Designing a minibinder against a PadR-family protein

The target is the transcription regulator PadR N-terminal domain-containing protein from Bacillota.

Target sequence: MRKSELLKGSTEMVLLSILKNRDMYGYEIIEELKRISDGYLIFKEGMLYPALKKLEEKELVKSYWRDSLEGPSRKYYYITKNGVRELKEQITEWELFHEIFNKVVHHQK

Starting binder sequence: SDSDSDSEAKSLLKEFEEYFAEIGGSESFFKEASKELVKAAKKTKSSEIKKRAIKALKKFGKRFGLEKEVRKLAKQLQ

A model of the two together, with the target as the first chain:
Amino acid sequence: MRKSELLKGSTEMVLLSILKNRDMYGYEIIEELKRISDGYLIFKEGMLYPALKKLEEKELVKSYWRDSLEGPSRKYYYITKNGVRELKEQITEWELFHEIFNKVVHHQK
Amino acid sequence: SDSDSDSEAKSLLKEFEEYFAEIGGSESFFKEASKELVKAAKKTKSSEIKKRAIKALKKFGKRFGLEKEVRKLAKQLQ
Repeated sequence: MRKSELLKGSTEMVLLSILKNRDMYGYEIIEELKRISDGYLIFKEGMLYPALKKLEEKELVKSYWRDSLEGPSRKYYYITKNGVRELKEQITEWELFHEIFNKVVHHQK
Repeated sequence: SDSDSDSEAKSLLKEFEEYFAEIGGSESFFKEASKELVKAAKKTKSSEIKKRAIKALKKFGKRFGLEKEVRKLAKQLQ
């Protein structure tokens, strides 16, 4: 699906944007993207967890385990200061790319 | 130097205030950012920077239910 290919190219920016708002575990991240996009964008677990691992390796996010009274402990992720800085840079670059891309796509003659 | 420490603390404080004013923010990020802010503010001689840092910590810490943790951090600047 074309939507999944577009999301794949922007996965880090999308994850950092979601985690900027609060700490979340994997299921919450999937549900939050679905909610924000009105179901248009959906993380598959096979895309989500490798991307989270990569962000953690880059120190753009960190994780911790939170105990639950009624279920298994859950691994929560949160954005770091490096992640906030990287997100700002990626948003800026994306906005420029989008502006230029529209000029190219709509260019006549 | 003192001017470098004041500049660093002022910059971090401005970023802290702007970030948490705009965004509800991650609780874990707030805790880390608060510790970094206090560390920088301790280096400054400016009571204005320290008072402003304490005010920001208390204001935004309330949002996360972290008043006790914030009071402990704020004591380091008093």

All structures and outcomes here come from computed predictions, not from measurements.

1. What does Leu12→Trp, in the binder's first helix, do? The variant is predicted to bind worse, so the starting design remains the parent sequence, on which the next change is made. Leu12 only grazes target Lys81, and with tryptophan the binder has no reliable placement. The bulky ring may fit poorly here.

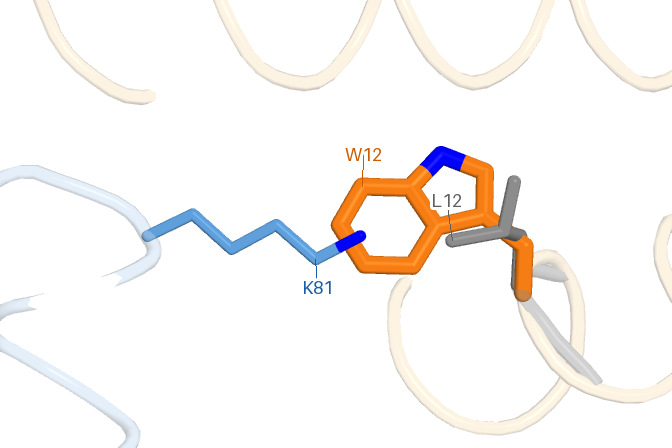
Leu12→Trp on the parent's pose near target Lys81, with the old side chain gray, the new one orange and target residues blue. Only one of the repeated predictions is pictured each time, with dashes for its possible hydrogen bonds; the description keeps to bonds found in a majority of the models.

2. How does Ser28→Gly, in the second helix, fare? Predicted binding is stronger, and Gly28 is kept. Serine's side-chain hydrogen bond to target Asp23 and its contact with target Tyr78 disappear, but the backbone bond to Asp23 survives. Binder Glu27 gains a salt bridge to target Arg66 and binder Glu32 settles against target Lys62, while binder Ser26 leaves target Arg22. Removing the side chain may let the helix sit more comfortably.

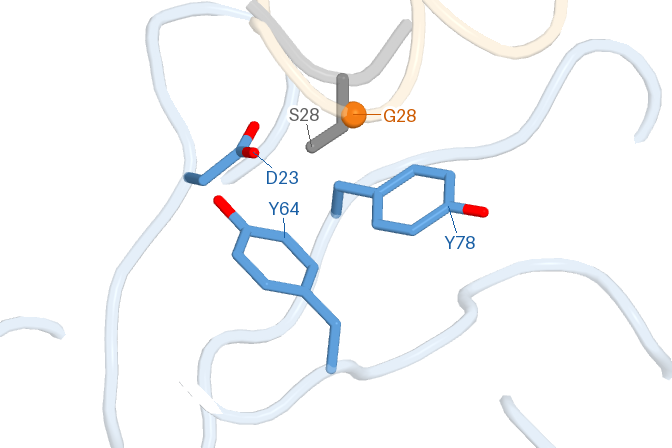
Ser28→Gly beside target Asp23, Tyr64 and Tyr78.

3. What follows from Ile23→Tyr in the loop between those helices, with Lys31→Glu and Ser34→Ala in the second helix? The variant is expected to be a much weaker binder, with an uncertain position. Of the three, only Ile23 has steady partners in the parent sequence, target Lys20 and Asn21. That makes tyrosine a suspect, though its effect is not isolated.

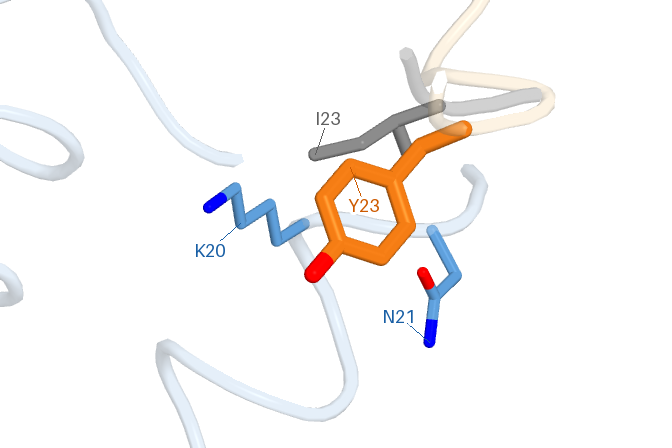
Ile23→Tyr beside target Lys20 and Asn21.

4. What if the loop takes Ser26→Val and the second helix takes Phe29→Leu and Glu32→Met? Predicted binding is far weaker, and no dependable complex emerges. Valine lacks the hydroxyl that bonds to target Asp23, and leucine lacks the ring that covers target Ile79, Thr80, Lys81 and Val84. Methionine is a poor substitute for a carboxylate that pairs with target Lys62 and hydrogen-bonds to target Tyr78. Any of these could matter.

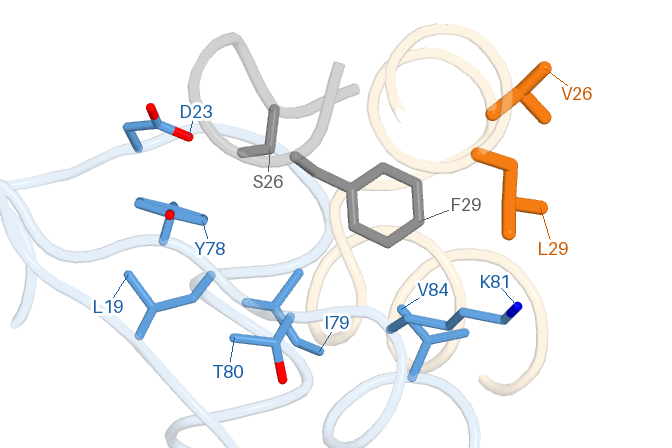
Phe29→Leu and Ser26→Val on the parent's pose, near target Asp23, Ile79, Thr80 and Val84.

5. What is the effect of Gly28→Phe alone? The design is predicted to bind far worse and cannot be placed reliably. Gly28 meets target Asp23 through its backbone, and a large ring plausibly obstructs that close approach, consistent with glycine outperforming serine.

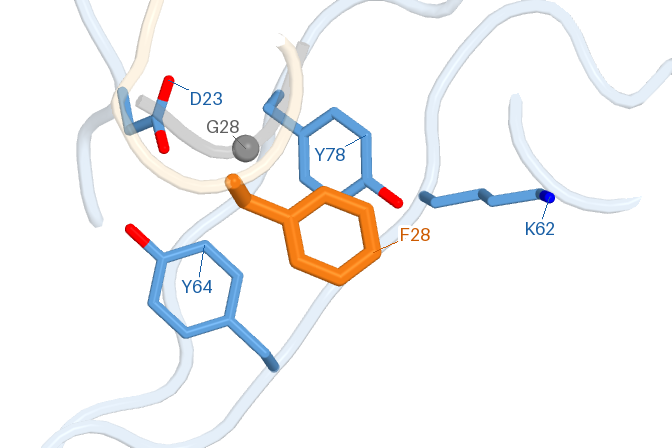
Gly28→Phe on the parent's pose, near target Asp23, Lys62, Tyr64 and Tyr78.

6. How does Ile23→Tyr do alongside Glu27→Pro in the second helix and Gln76→Lys in the fourth? Predicted binding is much weaker, with no clear binding geometry. Proline removes the charge that pairs with target Arg66 and may disturb the backbone bond to target Asp23, whereas Gln76 has no lasting contact to lose. Tyrosine again replaces the isoleucine lying against target Lys20 and Asn21, so the cause remains ambiguous.

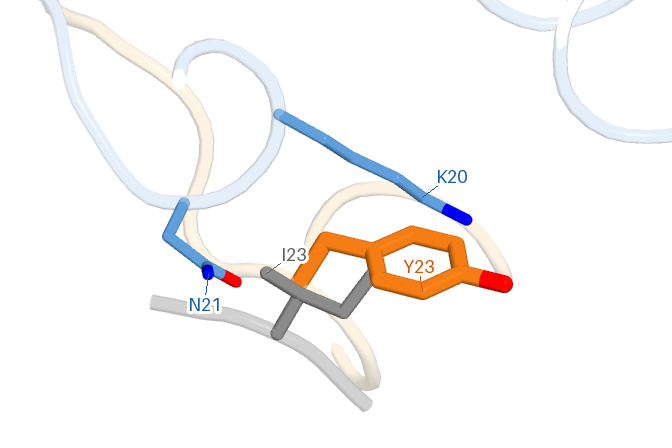
Ile23→Tyr on the parent's pose, near target Lys20 and Asn21.

7. What comes of Gly25→Asn in the loop? The variant is predicted to bind better and becomes the parent sequence. Both residues make the same backbone-to-backbone hydrogen bond with target Asn21, and binder Glu27 loses its salt bridge to target Arg66. The contacts do not explain the gain.

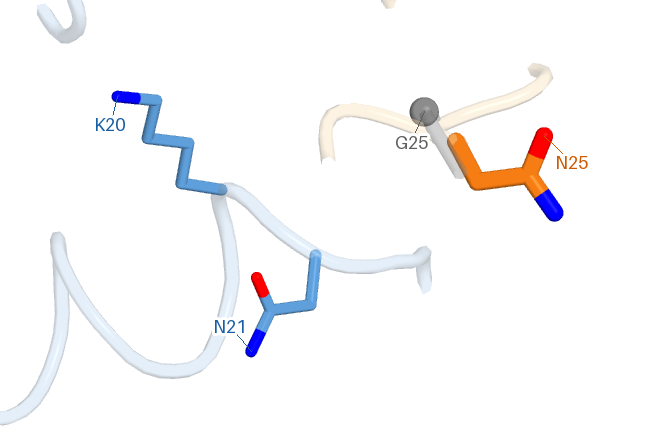
Gly25→Asn beside target Lys20 and Asn21.

8. Where do Ile23→Val, Asn25→Gly and Glu27→Arg lead? They give a binder expected to be far weaker, and its placement is unresolved. Valine shortens a side chain touching target Asn21, glycine undoes the previous step, and arginine reverses a charge that only brushes target Asp23. Their individual effects cannot be separated.

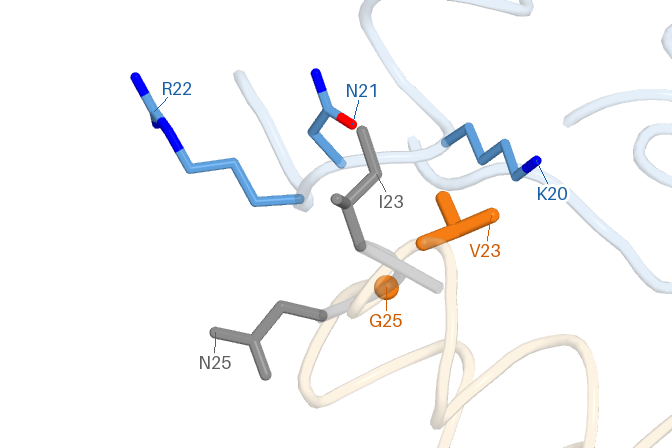
Ile23→Val and Asn25→Gly on the parent's pose, near target Lys20, Asn21 and Arg22.

9. What about Leu12→Phe with Gly28→Pro? The variant is predicted to bind much worse, without a convincing fit. Leu12 now rests against target Lys81, where a ring may be too bulky. Proline has no amide hydrogen, so it probably cannot maintain glycine's backbone bond to target Asp23.

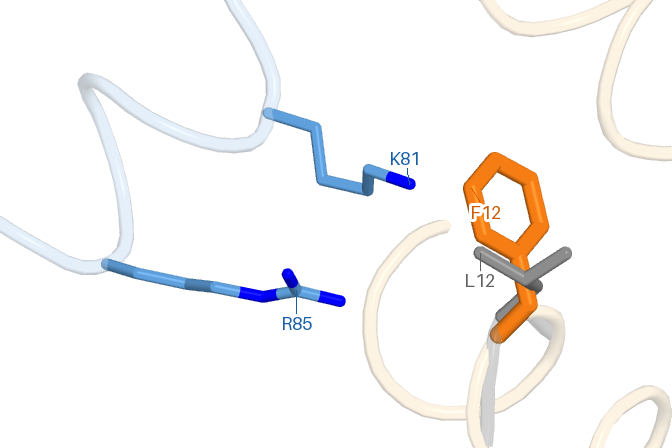
Leu12→Phe on the parent's pose, near target Lys81 and Arg85.

10. How does Glu36→Gln, in the second helix, turn out? Predicted binding is far weaker, and the binder's position becomes doubtful. Glu36 lies against target Lys81 and forms a salt bridge with it. Glutamine is similar in size but neutral, which suggests that the charge matters.

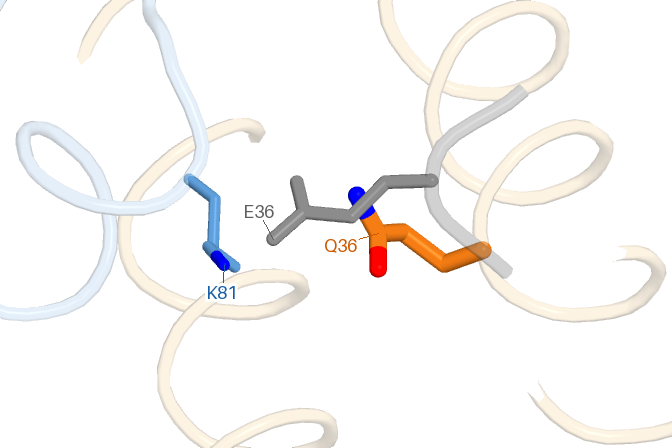
Glu36→Gln on the parent's pose, near target Lys81.

11. What happens with Glu15→Arg in the first helix? The result is expected to be a much weaker binder, with no settled orientation. Glu15 forms a salt bridge with target Arg85, so arginine likely turns attraction into repulsion.

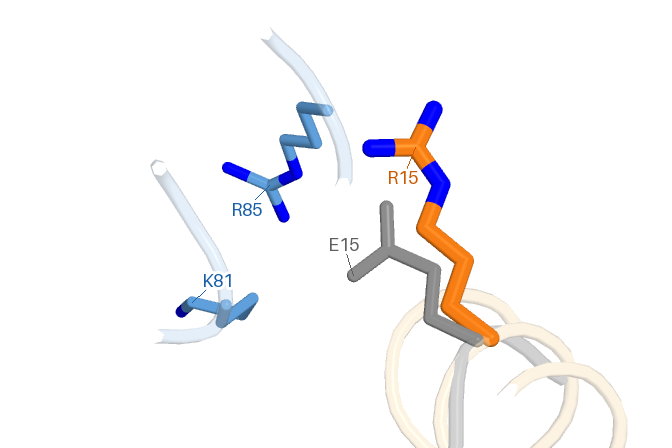
Glu15→Arg on the parent's pose, near target Lys81 and Arg85.

12. What do Asn25→Thr, Ser26→Leu and Phe29→Ile do together? The design is predicted to bind far worse, and its contacts cannot be trusted. Branched threonine may strain the loop where it bonds to target Asn21. Leucine cannot replace serine's hydrogen bond to target Asp23, and isoleucine offers no flat ring to the target patch around Ile79 and Val84. No single cause is established.

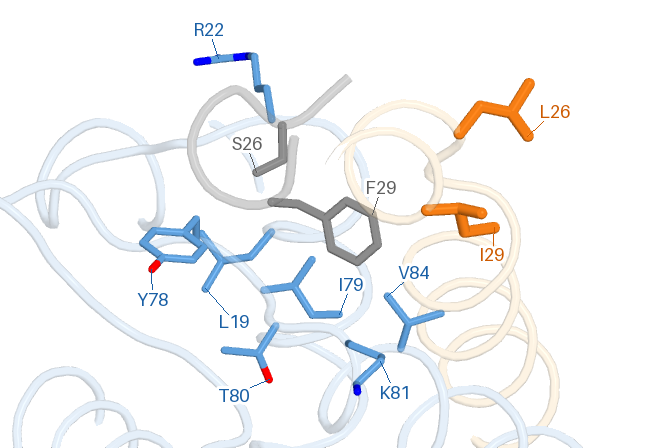
Phe29→Ile and Ser26→Leu on the parent's pose, near target Arg22, Ile79, Thr80 and Val84.

13. How does the binder respond to Leu12→Asp, Glu15→Asp and Glu36→Pro? Predicted binding is much weaker, leaving no credible arrangement. Target Lys81 loses both its leucine neighbor and its glutamate partner, and the shorter Asp15 may not reach target Arg85. Proline could also distort the second helix.

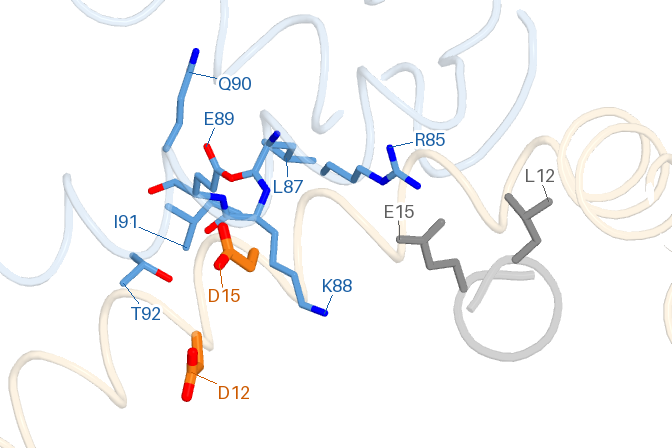
Leu12→Asp and Glu15→Asp on the parent's pose, with target residues including Arg85, Lys88 and Glu89.

14. What does Phe29→His do by itself? The variant is predicted to bind far worse and finds no well-defined position. Histidine is aromatic, but smaller and more polar, so it probably fails to reproduce phenylalanine's packing against target Ile79, Thr80, Lys81 and Val84.

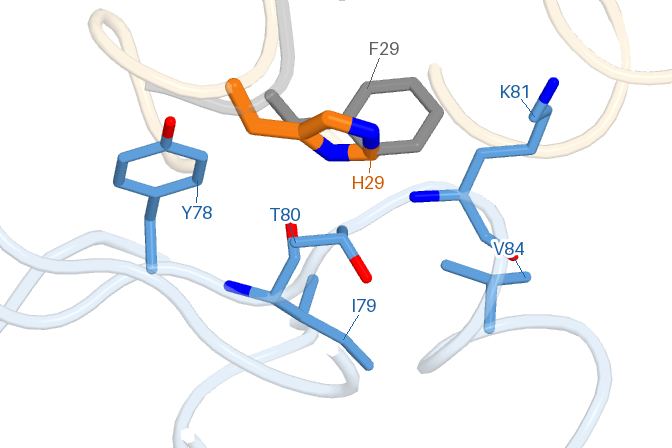
Phe29→His on the parent's pose, near target Ile79, Thr80, Lys81 and Val84.

15. What results from Tyr19→Ala in the first helix, paired with Phe29→Tyr? This is expected to be a stronger binder, and both changes carry forward. Alanine gives up Tyr19's packing against target Lys20 and Val84 and its hydrogen bond to the Lys20 backbone, while Tyr29 retains phenylalanine's partners. Binder Glu15 gains packing and a salt bridge with target Lys81 as binder Leu12 loses that contact, and binder Glu22 pairs with target Lys88. The new charge pairs may help, but neither change can be credited alone.

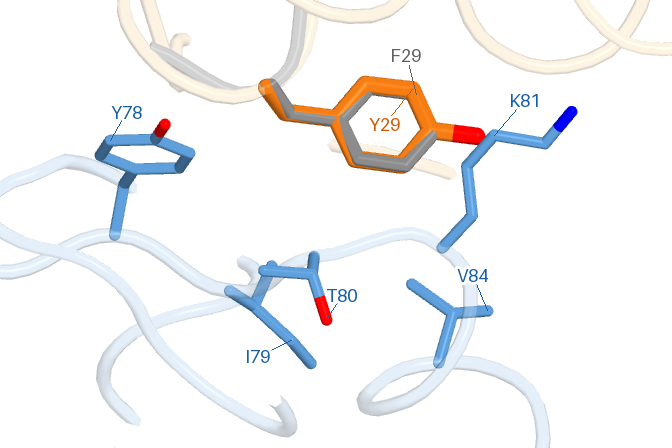
Phe29→Tyr beside target Tyr78, Ile79, Thr80, Lys81 and Val84.

16. How does Asn25→Lys compare with the parent sequence? Predicted binding is far weaker, so asparagine stays. The backbone bond to target Asn21 persists, but binder Tyr29 loses contact with target Val84. A shift in the loop may spread to the helix, although this only partly explains so large an effect.

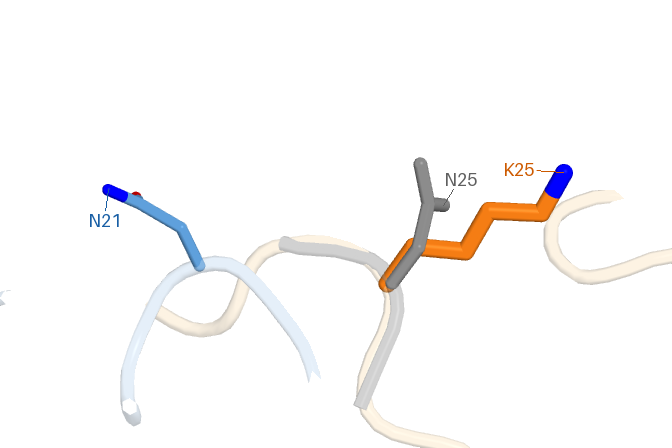
Asn25→Lys beside target Asn21.

17. What if Glu22→Ile in the first helix joins Glu32→Asp and Ala33→Phe in the second? The design is predicted to bind better, and all three changes are kept. Ile22 trades a salt bridge with target Lys88 for packing against target Lys20. Asp32 still pairs with target Lys62 and touches target Tyr78, but loses the hydrogen bond to it. Phe33 reaches target Lys81, where alanine has no steady contact. Binder Leu12 and Ser26 regain target Lys81 and Arg22 respectively, while Lys81 loses its salt bridge to binder Glu15 and its contact with binder Tyr29. Added packing along the lysines' hydrocarbon stems may explain the joint gain.

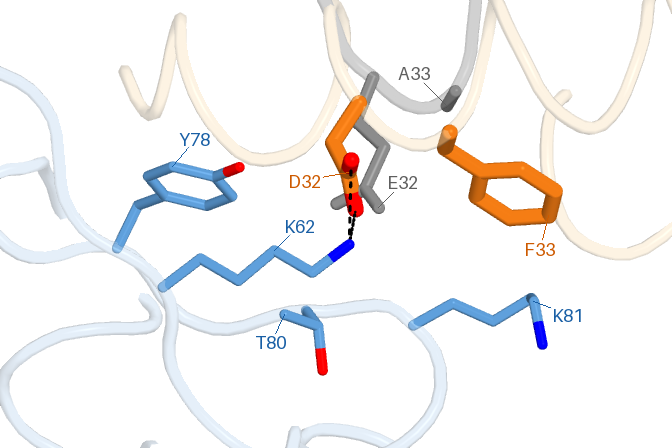
Glu32→Asp and Ala33→Phe beside target Lys62, Tyr78, Thr80 and Lys81.

The best design comes from step 17 and carries Tyr19→Ala, Glu22→Ile, Gly25→Asn, Ser28→Gly, Phe29→Tyr, Glu32→Asp and Ala33→Phe. It is predicted to bind far better than the start, with a confidently modelled interface.

Final binder sequence: SDSDSDSEAKSLLKEFEEAFAIIGNSEGYFKDFSKELVKAAKKTKSSEIKKRAIKALKKFGKRFGLEKEVRKLAKQLQ

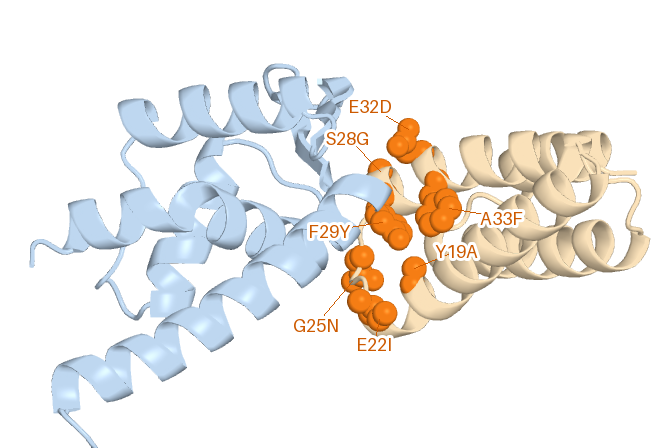
The final complex, with the target pale blue, the binder pale orange and side chains that differ from the start as orange spheres.

For this target, the predictions favor a binder whose backbone at Gly24, Asn25 and Gly28 hydrogen-bonds to target Lys20, Asn21 and Asp23 respectively, with binder Ser26 also bonding to Asp23. Asparagine does best of the residues tried at binder position 25, and glycine at 28. Position 29 suits phenylalanine or tyrosine, lying over target Ile79, Thr80 and Val84. Acidic residues at binder positions 15, 32 and 36 complement target Arg85, Lys62 and Lys81. Hydrophobic side chains at 22 and 23 cover target Lys20, and those at 12 and 33 cover target Lys81.

The predictions disfavor tryptophan at binder position 12, a positive charge at 15, lysine at 25, bulk at 28, histidine at 29 and loss of the charge at 36. Prolines in the second helix, aliphatic residues at 29 and replacements for Ile23 or Ser26 also look unfavorable, though they appear only alongside other changes.